Q: The target is a PilZ domain-containing protein from Rhodanobacteraceae.

Target sequence: MTAKVIPLEQRRAPRKRAAASPLVTDTISARPLGHLCNLSASGVLLIAPGRPRSEAVFQVRLPLGESPAAAIELGLQEQWHQAANAGQVWVGYRIIAIAPQDAVTLVQWLQRA

Starting minibinder: SRRLLRESERALDAGDAKRMLELMPIAAEYLAARYPSPAIKYFKREVSRHGAGRAGEMSDEEQERVARRLAPLFELAIRILRAE

Predicted structure:
Amino acid sequence: MTAKVIPLEQRRAPRKRAAASPLVTDTISARPLGHLCNLSASGVLLIAPGRPRSEAVFQVRLPLGESPAAAIELGLQEQWHQAANAGQVWVGYRIIAIAPQDAVTLVQWLQRA
Amino acid sequence: SRRLLRESERALDAGDAKRMLELMPIAAEYLAARYPSPAIKYFKREVSRHGAGRAGEMSDEEQERVARRLAPLFELAIRILRAE
Repeated sequence: MTAKVIPLEQRRAPRKRAAASPLVTDTISARPLGHLCNLSASGVLLIAPGRPRSEAVFQVRLPLGESPAAAIELGLQEQWHQAANAGQVWVGYRIIAIAPQDAVTLVQWLQRA
Repeated sequence: SRRLLRESERALDAGDAKRMLELMPIAAEYLAARYPSPAIKYFKREVSRHGAGRAGEMSDEEQERVARRLAPLFELAIRILRAE
């Protein structure tokens, strides 16, 4: 987990589940990257049919609702992956790039109940 | 742009902090002019904010710290440059 002496609110950003499990697309290749499981202000968890073999960094489009205005674009860096059921893989990413307007959208989404 | 791509890939693969910092502003300006994606705009701002263009004024340790901090963004910029 973490070195846990620091104040709770600064150790890890809270994760919010994406119940809709929207498809996340790698915008450089135009290929699917995986489906969104959860995200925080700093991280993204996807589930995918297999791990991309040659890349560790991605520019992605991530829908956060039905409106096109609810989609955000992120730079992601793979941090870890873990085998899941049925040959799928959980992949944890760090958010390494986000435009200011998308950062506002993300914070608003995270704050919604 | 082929030469920029090759030099950037070589610098990143070798972990050559000074060369990476020299190339980052060049790559940022090139890509921002031609492919101003959100990631490239963010990369350009971070390159400026962390002073990559002033690598010659940094100690070796400072060069390594800044290069390490910016390396994932540089790698992403290289991916975009390669897809061009």

Every structure and binding outcome here is computed rather than measured.

How would R69E change the interaction with the target?

A: It is predicted to strengthen it greatly. Neither arginine nor glutamate at this helix 4 position keeps a steady hold on the target, so contacts don't explain the gain. R69E enters the working design.

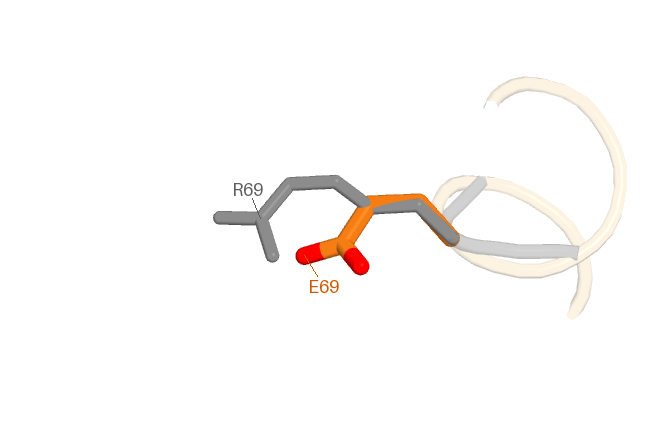
R69E, with no target residue near enough to draw; close-ups show old side chains in gray, new ones in orange and target residues in blue. Dashes in these pictures mark polar contacts in a single prediction; the discussion ignores those that don't recur across predictions.

Q: Is predicted binding diminished in the Y35N candidate?

A: Yes, diminished. The loop tyrosine rests against target I28, while the smaller, polar asparagine finds no lasting partner. Binder L76 picks up I28 and binder R79 forms a salt bridge with target D26, apparently without making up for the ring.

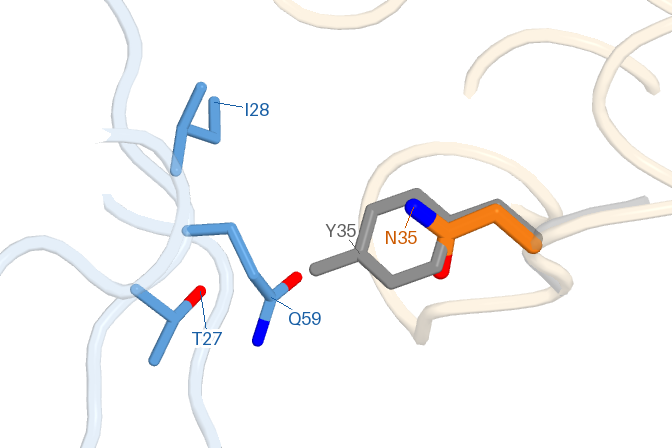
Y35N beside target T27, I28 and Q59.

Q: What is the binding consequence of A39I+L76Q?

A: Decline, predicted to be steep. On helix 3, isoleucine reaches target V57 and I96 but loses alanine's backbone hydrogen bond to target Q59. On helix 4, glutamine keeps leucine's contact with target V57 but not F58. Either loss could be responsible.

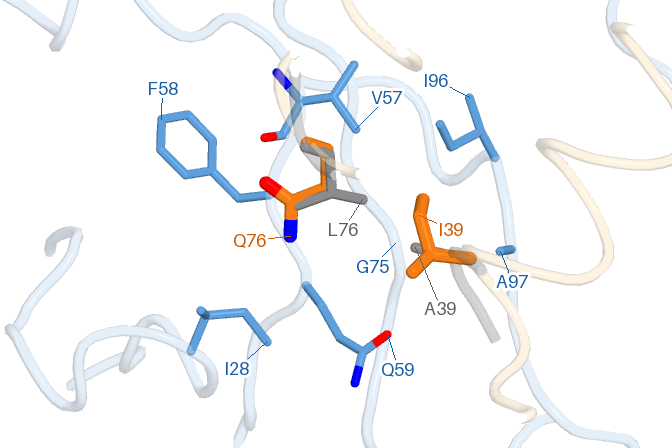
A39I+L76Q among target V57, F58, Q59 and I96.

Q: What impact does P38M+A83L have on binding strength?

A: Modelled binding strength decreases sharply. Proline 38 on helix 3 lies against target Q59, A97 and I98; methionine meets I98 and A99, with a backbone hydrogen bond to Q59. Leucine 83 leans on target I28, which alanine only grazes. The binder shifts and its L76 leaves target F58, suggesting the added bulk fits poorly.

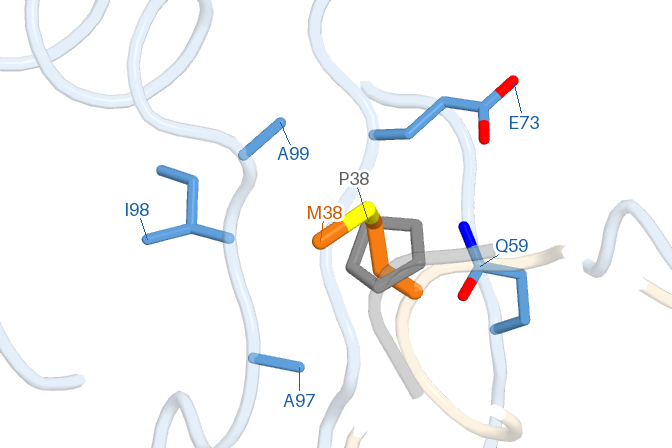
P38M near target Q59, A97, I98 and A99.

Q: Is L73F+R79D a gain-of-affinity pair?

A: No, it greatly reduces predicted affinity, and no reliable bound arrangement emerges. In the working design, L73 brushes target V57 and I96, while R79 meets target E55 and hydrogen-bonds to the V57 backbone. Aspartate may be repelled by target D26 and E55, though the larger phenylalanine could also contribute.

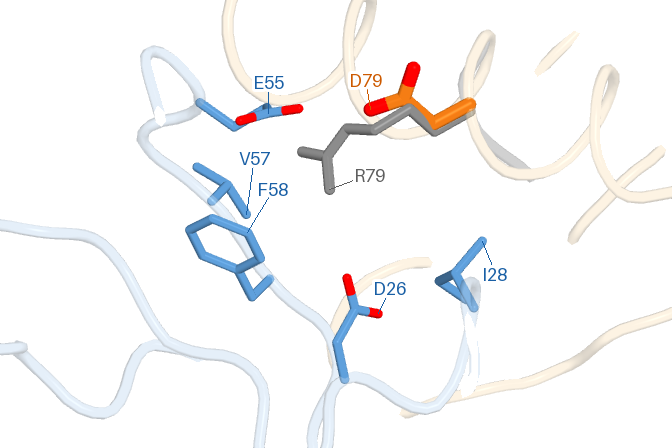
R79D overlaid on the working design's pose, near target D26, E55 and V57.

Q: Is the P25V+L76Y candidate a stronger or weaker binder than the working design?

A: Weaker, by prediction. Position 25 on helix 2 has no stable target contact either way. Tyrosine keeps leucine's contacts with target V57 and F58 and adds I28. However, binder S37 and R79 lose their hydrogen bonds to target Q59 and V57, which may outweigh gains such as R79's salt bridge to target D26.

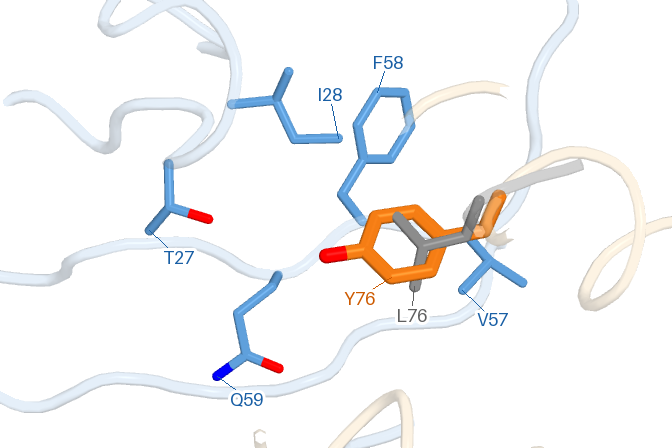
L76Y beside target I28, V57 and F58.

Q: How would Y42W+I80V change the interaction?

A: It would weaken it, according to the predictions. Tryptophan on helix 3 covers target I96 and A97 as tyrosine does, and valine on helix 4 retains isoleucine's contact with target I28. Binder P38 also gains target E73, so the contacts offer no clear cause.

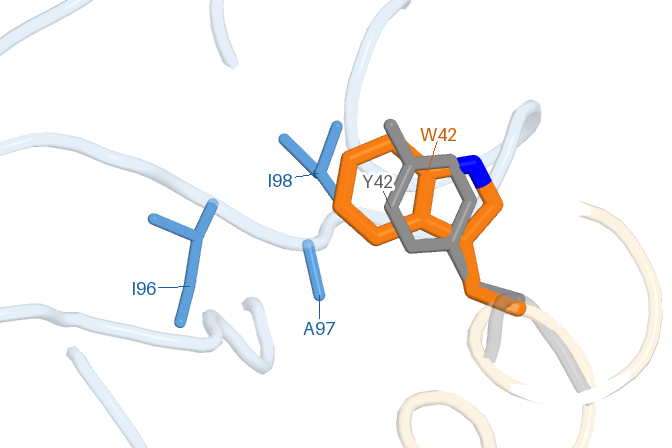
Y42W near target I96, A97 and I98.

Q: Is binding diminished with S37N+L76Y?

A: Yes, computed binding is much diminished. Asparagine in the loop still touches target Q59 but lacks serine's hydrogen bond. Tyrosine adds target I28 and Q59 to leucine's contacts, yet binder R79 again loses its bond to the target V57 backbone. That recurring loss suggests tyrosine disturbs the nearby arginine.

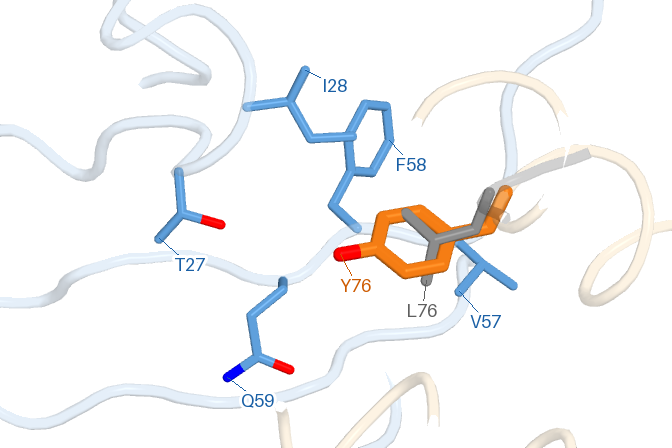
L76Y among target I28, V57, F58 and Q59.

Q: What verdict describes the binding consequence of P38D?

A: Decline, and a large predicted one: the binder can no longer be placed with confidence. Proline nestles against target Q59, A97 and I98, and this largely nonpolar patch probably accommodates a negative charge poorly.

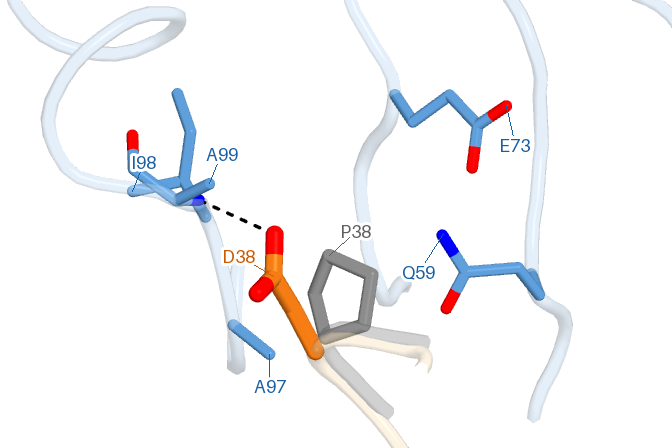
P38D with target Q59, E73, A97 and I98.

Q: What is the impact of Y42N+R79M on binding strength?

A: Predicted strength decreases greatly, and the binder docks differently. Position 42 gives up target I96 and A97 and only skims Q111. Position 79 leaves target E55 and V57 for A41, I98, A103 and L106. Removing both the ring and arginine's hydrogen bond may unmoor the original arrangement. The working design still carries only R69E.

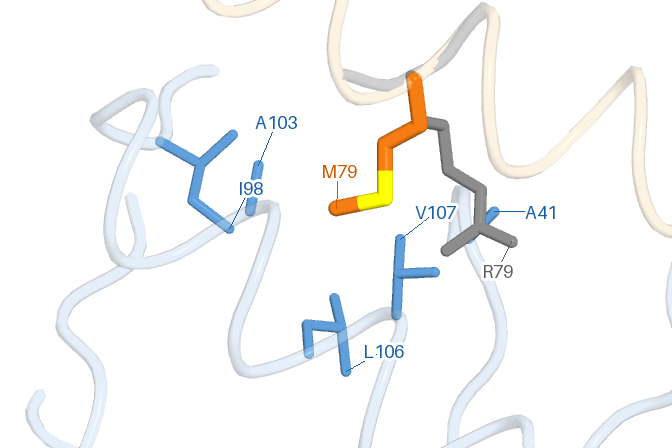
R79M in the candidate's pose, near target A41, I98, A103 and L106.

Q: Is S37L+L76F a gain-of-affinity pair?

A: Yes, predicted affinity improves. Leucine 37 stays against target Q59 without serine's hydrogen bond. Phenylalanine 76 keeps target V57 and F58 and adds Q59, while binder L73 settles onto V57. A ring lacking tyrosine's hydroxyl may fill this patch without disturbing binder R79, though neither mutation is tested alone. Both join the working design.

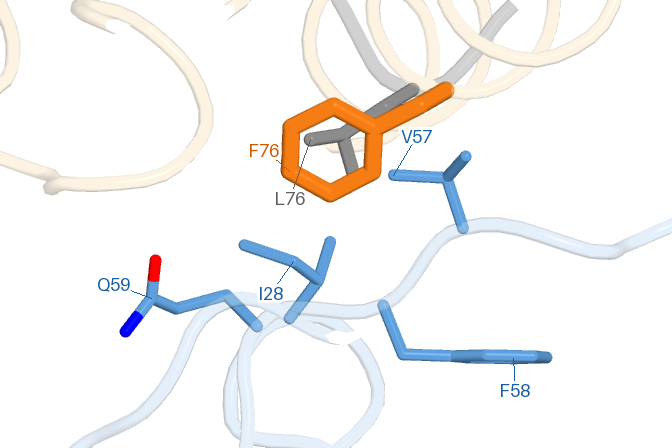
L76F beside target I28, V57, F58 and Q59.

Q: Is the P38V+P72K candidate stronger or weaker than the working design?

A: Neither; it is predicted to be about on par. Valine keeps proline's contacts with target A97 and I98, adds A99 and makes a backbone hydrogen bond to Q59, so another compact nonpolar residue seems acceptable. On helix 4, lysine 72 rests on target A56, where proline only grazes A56, V57 and Q77. Neither mutation is kept.

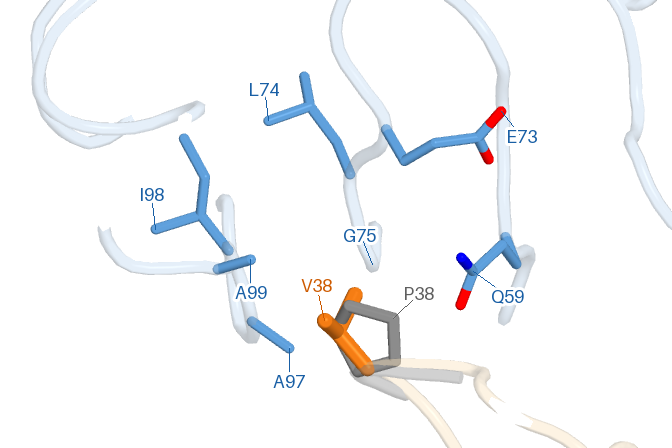
P38V near target Q59, A97, I98 and A99.

Q: How would P72L+F76L change the interaction?

A: It is expected to weaken it greatly. Leucine 72 firms up proline's light touch on target A56, but leucine 76 keeps only target V57, losing F58 and Q59. Binder L73 and E75 also slip off target V57 and E55. The missing ring is a plausible cause, though P72L may share the blame.

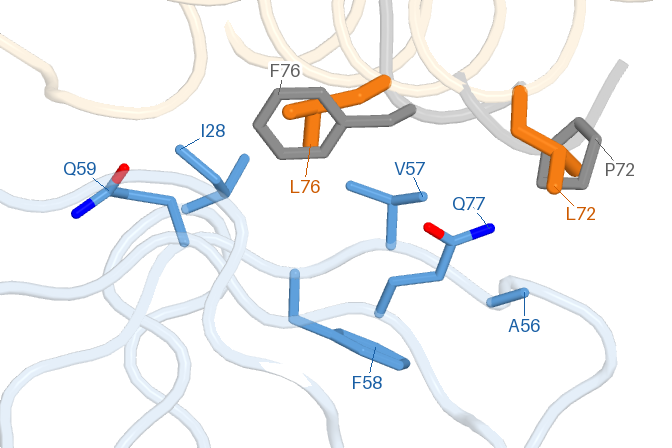
P72L+F76L among target A56, V57, F58 and Q59.

Q: Is binding diminished in the Y42L candidate?

A: Yes, severely so in the predictions, which give no dependable complex. Tyrosine lies against target I96 and here also hydrogen-bonds to target R94. Leucine is shorter and has no hydroxyl, so hydrophobic character alone appears insufficient.

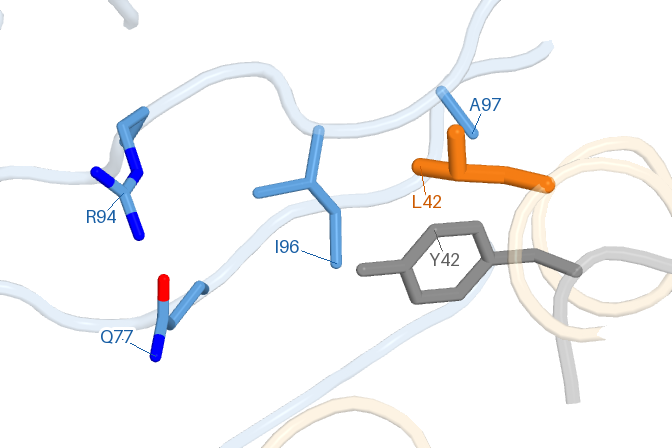
Y42L with target Q77, R94, I96 and A97.

Q: What does L37Q mean for predicted binding?

A: Decline. Both side chains touch target Q59, and glutamine gains no hydrogen bond for its added polarity. Binder E75 also loses contact with target E55, but these small differences leave the cause unclear. Leucine stays.

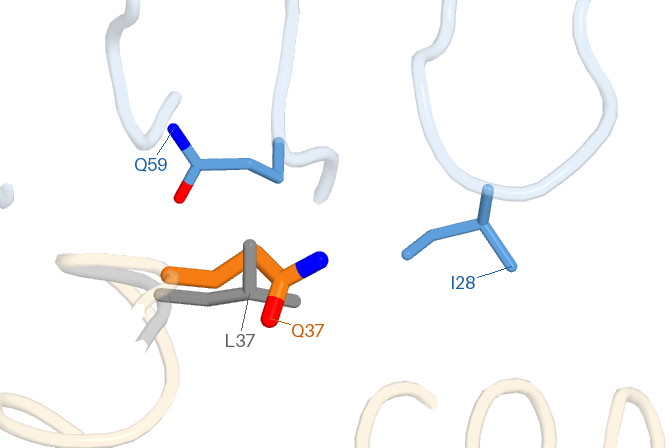
L37Q beside target I28 and Q59.

Q: What impact does E69R+I80V have on binding strength?

A: Computed binding strength increases, and both mutations are kept. Position 69 returns to arginine, still without a steady target partner. Valine touches target I28 as isoleucine does, and binder F76 now reaches I28 too, perhaps because valine leaves more room. Since R69E helps earlier and I80V fares worse alongside Y42W, their effects may depend on the surrounding sequence.

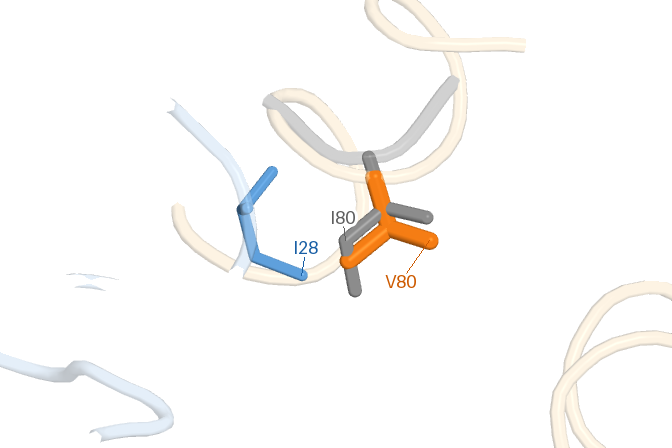
I80V next to target I28.

Q: Which design ranks best overall?

A: The one carrying S37L+L76F+I80V, which has a confidently modelled interface and is predicted to bind far better than the start.

Its sequence: SRRLLRESERALDAGDAKRMLELMPIAAEYLAARYPLPAIKYFKREVSRHGAGRAGEMSDEEQERVARRLAPLFEFAIRVLRAE

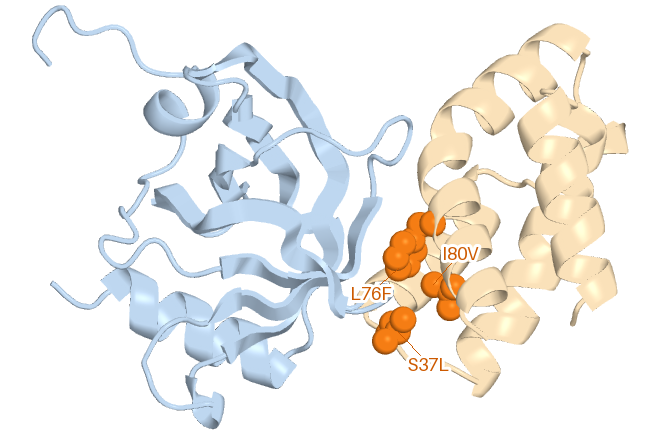
The whole final complex, with the target pale blue, the binder pale orange and side chains that differ from the start as orange spheres.

Q: What does this target want from a binder?

A: The predictions favor nonpolar cover over two target patches. Across target I28, V57 and F58, they favor phenylalanine at binder position 76, flanked by aliphatic L73 and V80, with tyrosine retained at 35. Along target I96 to I98, they favor tyrosine at binder position 42 and a compact proline or valine at 38.

Two hydrogen bonds accompany this packing: one from the backbone of the binder's small A39 to target Q59, and one from binder R79 to the target V57 backbone. At binder position 37, leucine is preferred to glutamine.

The predictions disfavor aspartate at binder position 38, leucine at 42 and asparagine at 35. Candidates with glutamine or tyrosine at 76, extra bulk at 38 or 39, or a replacement for R79 also rank lower, although that evidence comes only from paired mutations.